Scientist: The target is the HSR domain of mouse autoimmune regulator: MAGGDGMLRRLLRLHRTEIAVAIDSAFPLLHALADHDVVPEDKFQETLRLKEKEGCPQAFHALLSWLLTRDSGAILDFWRILFKDYNLERYSRLHSILDGFPKDVD

The starting design is an antibody Fv: VH: QVQLVQSGAEVKKPGSSVKVSCKASGYLFLFYDIHWVRQAPGQGLEWMGIIEILYEKSYYNQRFKGRVTITADESTSTAYMELSSLRSEDTAVYYCARALIGRNNADYWGQGTLVTVSS VL: DIVMTQTPLSLSVTPGQPASISCRSSQSLLSSRGTNLLHWYLQKPGQSPQLLIYKASNRASGVPDRFSGSGSGTDFTLKISRVEAEDVGVYYCMQGLRRPLTFGQGTKLEIK

Co-folded model of the target and the binder:
Amino acid sequence: MAGGDGMLRRLLRLHRTEIAVAIDSAFPLLHALADHDVVPEDKFQETLRLKEKEGCPQAFHALLSWLLTRDSGAILDFWRILFKDYNLERYSRLHSILDGFPKDVD
Amino acid sequence: QVQLVQSGAEVKKPGSSVKVSCKASGYLFLFYDIHWVRQAPGQGLEWMGIIEILYEKSYYNQRFKGRVTITADESTSTAYMELSSLRSEDTAVYYCARALIGRNNADYWGQGTLVTVSS
Amino acid sequence: DIVMTQTPLSLSVTPGQPASISCRSSQSLLSSRGTNLLHWYLQKPGQSPQLLIYKASNRASGVPDRFSGSGSGTDFTLKISRVEAEDVGVYYCMQGLRRPLTFGQGTKLEIK
């Protein structure tokens, strides 16, 4: 997806907070990201600790902010995992977030 | 304004192949699946297959048993359907249609492409 | 494959009168999330199909409220409370639960 890297990163940056608020449980999204090596073990544990201290939306906002500093492959993998059917089922607001995406991100 | 614009009508001989294009505009192509559905004259709708653009994966109705190939080019926001080893019963209007990732309820359809297979 | 059976296959309705179309599937269309993955399309003469109802009972954008869908599991109904001339065409139900996706045979609606 040569033409899509800037778009996917920009889209994540624009919707970071909205996505984080939609994630009201670490399982299964965080665990799936770890399973696919998008989130390394130390970041996985850090995110769980932050979730206990600050709550799930704030923990995921921090995780997504960190993810925005990663390479384009990690960003693509995040989007592919986010939209797996088990995440779409668990986090019912994701489809409406998708519907609200602007047609011209870049 | 969402648009799916398909290539023009084709007349083909039995045994040949046809490749229909579907150019998308007005939406984020990467986040929609493209379905292909055909309709023989005076008949109902038949699902041929799907490409999941984000995942670069295609799935096919087994009834076509290797005769259908569905591809896409993200850089041009264009999907393609190729049907090989054409028979007279493949005469139909071929539609592309988009559905949001994870949904199978296509909400925008192309204008259709008539493919006529005759000797 | 999930077989979708529509009744009637054609109907003729006086303008202003109600219409009802039935769709039956060979397997339950209820997903693990408790939603029915049954959709209704209208194909007006000379046009591409258009989404009318999704997930059994939700109207698509721009669809008048005289259209309603109901049903669960294997038995579904599309109702038009008062038929208008613009409603002429062929109505298809479609299941979105399992690939290959399958359509009913269609119900042709005409104004008499």

With each chain numbered sequentially, how does it sit?

Colleague: All structures and outcomes here are computed, with no experiment behind them. Heavy F31, in CDR-H1, nestles among the target's hydrophobic L8, L11, W79, F83, L98 and F101, flanked by heavy L28 and L30. In CDR-H2, heavy L54 and Y55 meet target R80. CDR-H3 lies against the helix bearing target H95, and light R33 reaches target E89.

Scientist: What does heavy I101L with light R33K do?

Colleague: It ranks slightly better and becomes the current lead. Heavy L101 still touches target F83, and light K33 target E89, though their hydrogen bonds disappear. Heavy R103 gains a salt bridge to target D99, which may compensate. Neither edit can be credited alone.

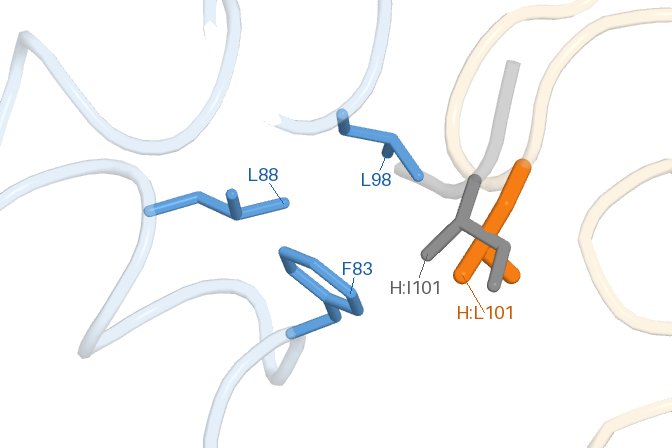
Heavy I101L, with the old side chain gray, the new one orange, and target F83, L88 and L98 blue. The close-ups each come from a single predicted structure, whose polar contacts are dashed; the text follows the consensus of the predictions, so the two can differ.

Scientist: And heavy R103K with light R99Y?

Colleague: That is predicted to be very harmful, so both are dropped. Lysine preserves the salt bridge to target D99, and light position 99 has no stable contact either way. Yet the pose shifts, and heavy L28 leaves target F101 and P102. The edited residues' contacts don't explain why.

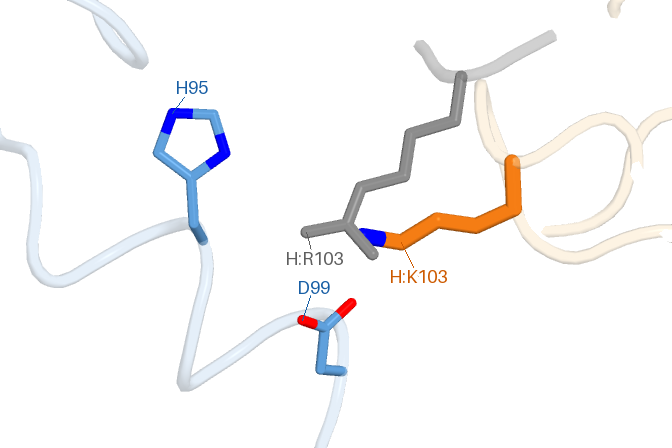
Heavy R103K beside target H95 and D99.

Scientist: What about heavy L101I alone?

Colleague: It probably ranks worse, so leucine stays. Isoleucine keeps target F83, adds L98 and restores the backbone hydrogen bond to H95. However, heavy F31 loses target W79 and heavy L28 loses target P102, which may outweigh those gains.

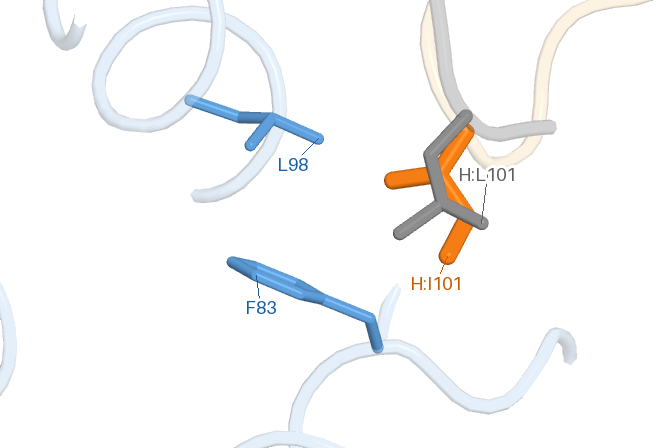
Heavy L101I with target F83 and L98.

Scientist: How does heavy L28V/L30V/Y55D/R103H fare?

Colleague: It ranks far worse and is discarded. No reliable pose emerges, so the new contacts are unknown. Shortening leucines that touch the hydrophobic patch, removing the ring against target R80 and replacing target D99's charged partner could each contribute.

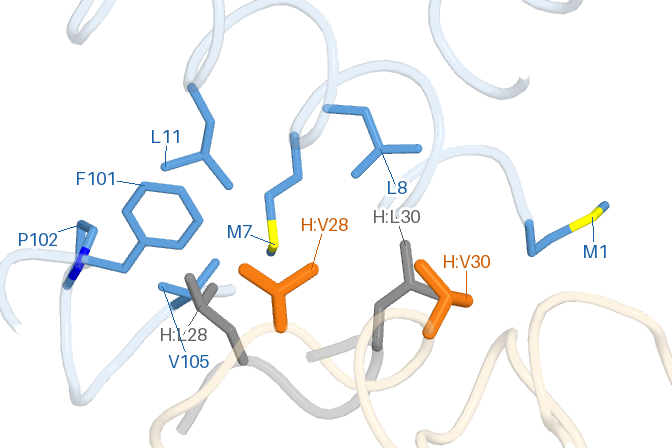
Heavy L28V/L30V near target L8, L11, F101 and V105.

Scientist: And heavy L28I/Y55W?

Colleague: It is predicted to be harmless, ranking about level, and the current lead stands. Heavy I28 trades target P102 for M7. Heavy W55 retains tyrosine's hydrogen bond to the target R80 backbone, and its larger ring reaches F83. Meanwhile, heavy F31 loses target L98 and heavy L101 loses target F83, perhaps cancelling any gain.

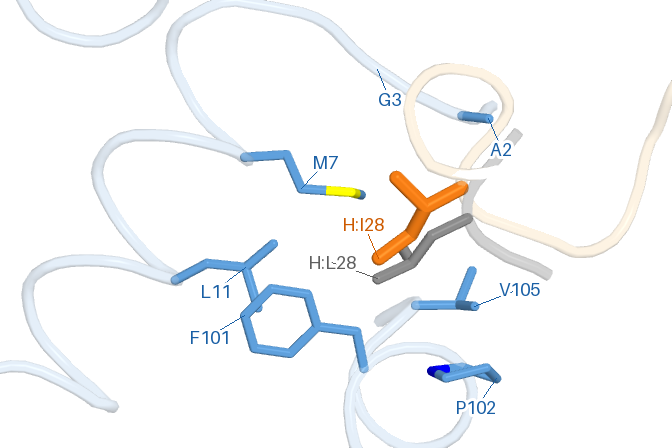
Heavy L28I among target M7, F101, P102 and V105.

Scientist: What about heavy L28I/Y55W/L101I/R103K?

Colleague: This design ranks better, and all four edits enter the current lead. Heavy I28 and W55 again reach target M7 and F83, respectively. Heavy I101 exchanges target F83 for a backbone hydrogen bond to H95, while heavy K103 rests against target H95 in place of arginine's salt bridge to D99. Both CDR-H3 edits appear earlier in less favorable designs, so their value seems to depend on the accompanying residues.

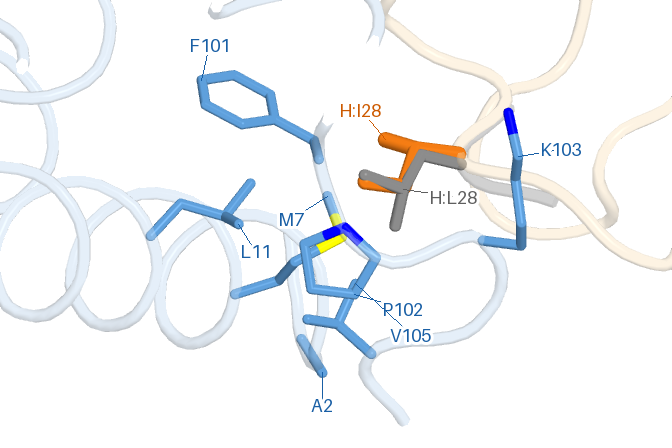
Heavy L28I with target M7, L11, F101 and V105.

Scientist: How about heavy I28V/D33N/I101L/A106L?

Colleague: The ranking hardly moves, so these aren't adopted. Heavy V28 touches target M7, L11 and V105 but loses F101. Heavy L101 keeps the bond to target H95 and adds F83 and L98. Heavy positions 33 and 106 make no lasting contact before or after.

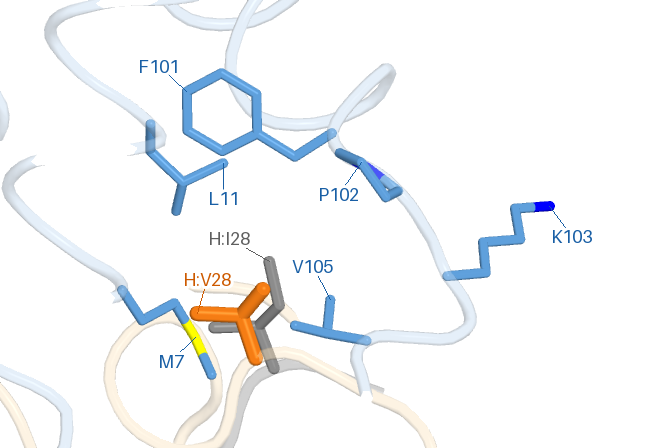
Heavy I28V near target M7, L11, F101 and V105.

Scientist: And heavy D33N by itself?

Colleague: It is predicted to be slightly helpful and joins the current lead. Neither aspartate nor asparagine consistently touches the target, so contacts don't explain it. Removing a negative charge might help indirectly.

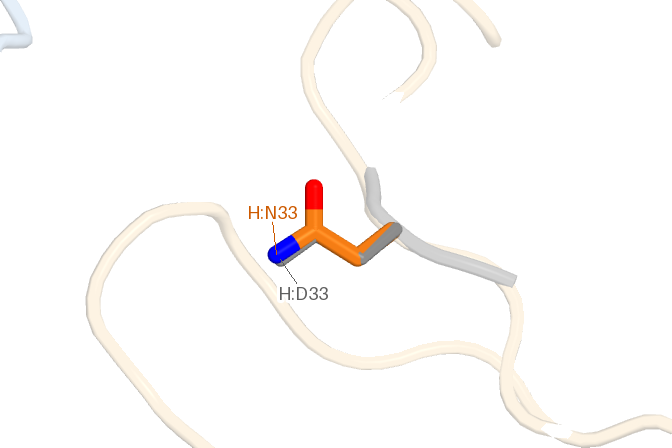
Heavy D33N, with no target residue close enough to draw.

Scientist: What happens with heavy L54W/L100Y?

Colleague: The pair ranks far worse and is left out. Heavy W54 extends beyond target R80 to L8, W79, F83 and F101. Heavy Y100 replaces leucine's packing against target L98 and D99 with hydrogen bonds to the backbone of target L98 and F101. The antibody shifts, and heavy L30 and F31 lose target L8. Tryptophan may be competing for heavy F31's patch.

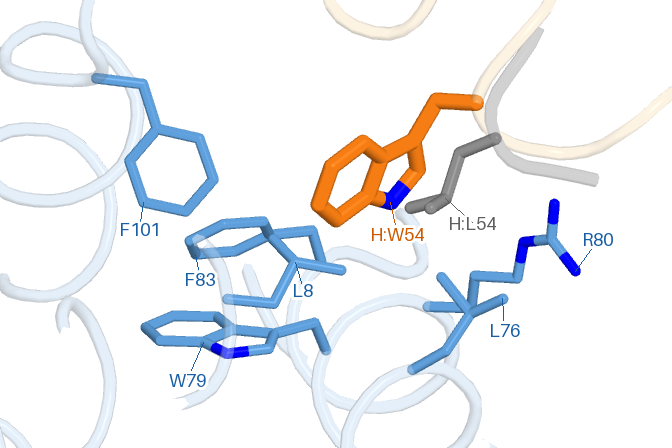
Heavy L54W among target L8, W79, R80, F83 and F101.

Scientist: And heavy Y32H/K103Q?

Colleague: Together they are predicted to be harmless but bring no gain, leaving the current lead unchanged. Heavy position 32 has no stable contact with either ring. Heavy Q103 only grazes target H95, where lysine lies against it, and heavy I101 loses its hydrogen bond to that histidine.

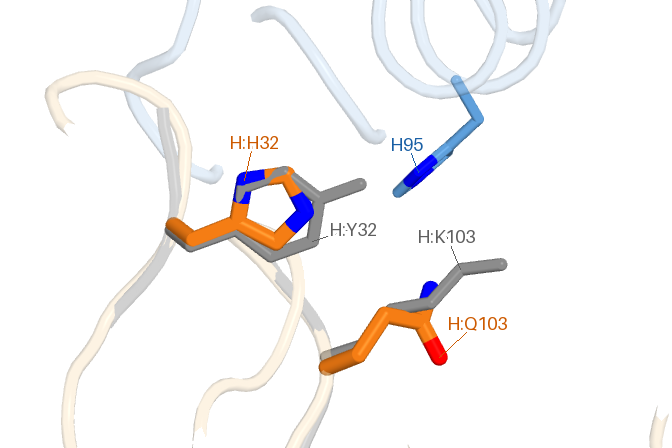
Heavy Y32H/K103Q with target H95.

Scientist: What does heavy G102L do?

Colleague: It is predicted to be very harmful, so glycine stays. Glycine just brushes target D85, L88 and H95. Leucine presses against target L88, but the pose moves: heavy F31 loses target L11 and L98, and heavy I101 its bond to target H95. The loop may need glycine's small size or backbone freedom.

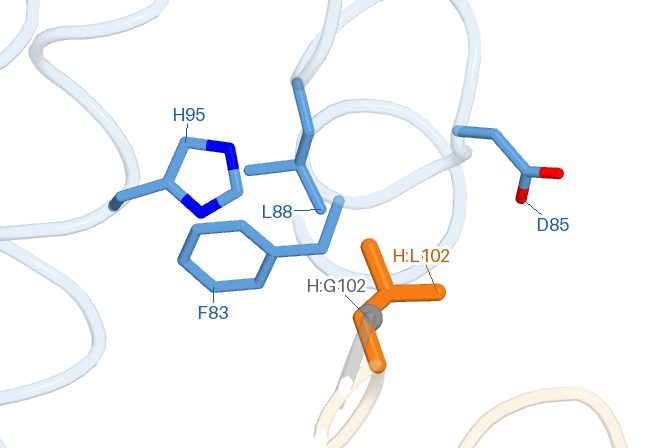
Heavy G102L beside target F83, D85, L88 and H95.

Scientist: How does heavy Y32H fare alone?

Colleague: It ranks better and is carried forward. Neither ring holds a target contact, so the cause is unclear. Since the same edit paired with heavy K103Q only ranks level, glutamine apparently cancels the benefit, perhaps by loosening contact with target H95.

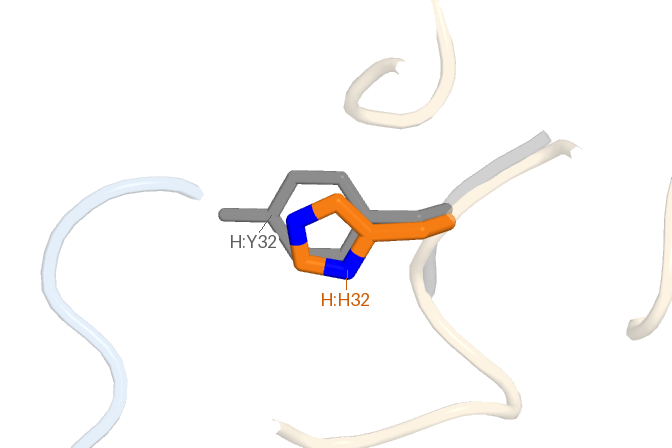
Heavy Y32H, with no target residue near enough to show.

Scientist: What about heavy W55Y?

Colleague: That ranks worse, and tryptophan remains. Tyrosine hydrogen-bonds to the backbone of target R80, F83 and K84 but gives up tryptophan's packing against F83. Heavy L100 also loses target D99, and heavy I101 target L98. In this setting, a broad aromatic surface seems worth more than extra hydrogen bonds.

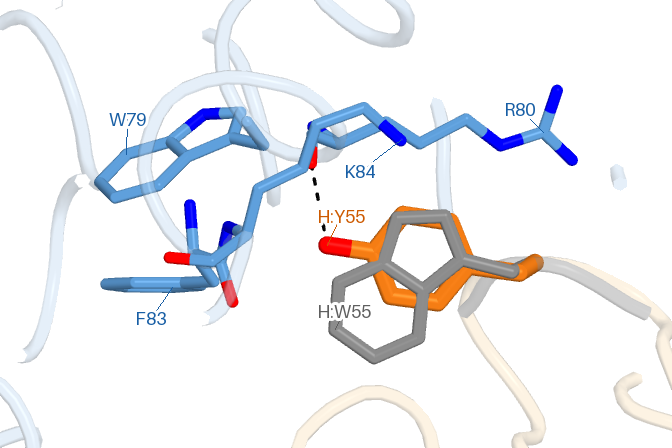
Heavy W55Y with target W79, R80, F83 and K84.

Scientist: And heavy G102H with light R99Y?

Colleague: This is predicted to be harmful, so neither is kept. Unlike glycine, heavy H102 hydrogen-bonds to the target F83 backbone and leans on D85 and L88. However, heavy I101 loses its bond to target H95, heavy K103 its packing there, and heavy F31 its contact with target L11. Light position 99 still has no steady partner. The losses echo heavy G102L, suggesting crowding, though the light edit may contribute.

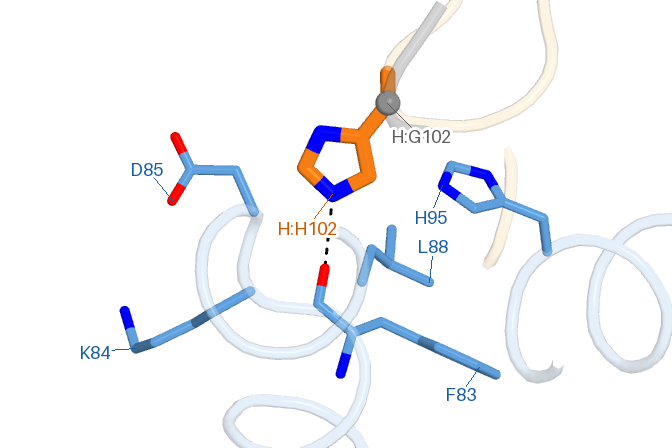
Heavy G102H near target F83, D85, L88 and H95.

Scientist: Which design is best overall?

Colleague: The current lead, carrying heavy L28I/Y32H/D33N/Y55W/R103K and light R33K. It ranks far better than the start, with a confidently predicted interface. Its sequence is: VH: QVQLVQSGAEVKKPGSSVKVSCKASGYIFLFHNIHWVRQAPGQGLEWMGIIEILWEKSYYNQRFKGRVTITADESTSTAYMELSSLRSEDTAVYYCARALIGKNNADYWGQGTLVTVSS VL: DIVMTQTPLSLSVTPGQPASISCRSSQSLLSSKGTNLLHWYLQKPGQSPQLLIYKASNRASGVPDRFSGSGSGTDFTLKISRVEAEDVGVYYCMQGLRRPLTFGQGTKLEIK

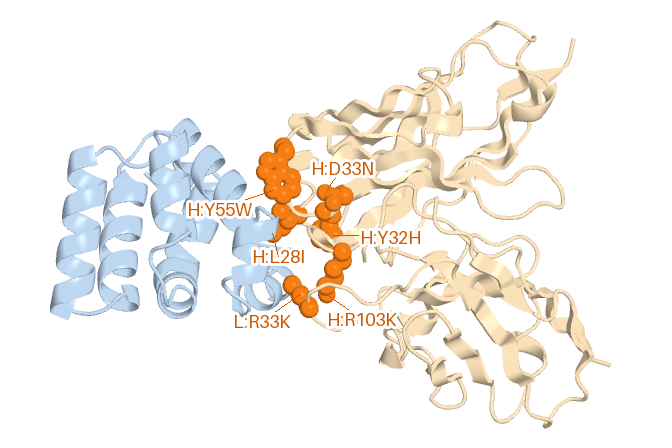
The final complex, target pale blue and binder pale orange, with side chains that differ from the start as orange spheres.

Scientist: So what does this target want from a binder?

Colleague: The predictions favor an aromatic heavy F31 in the hydrophobic patch, with aliphatic heavy I28 and L30 covering target M7, L8 and L11. They favor a broad ring at heavy 55 against target R80 and F83, while heavy L54 touches that arginine and acidic heavy E56 forms a salt bridge with it. Aliphatic heavy L100 and I101, with the long side chain of heavy K103, cover target H95, L98 and D99, and light K33 meets target E89. Away from direct contact, heavy H32 and N33 are preferred.

They argue against bulk at heavy 102, large rings at heavy 54 and 100 together, and trimming several contact residues at once. New contacts tend not to pay when they pull heavy F31 from its partners.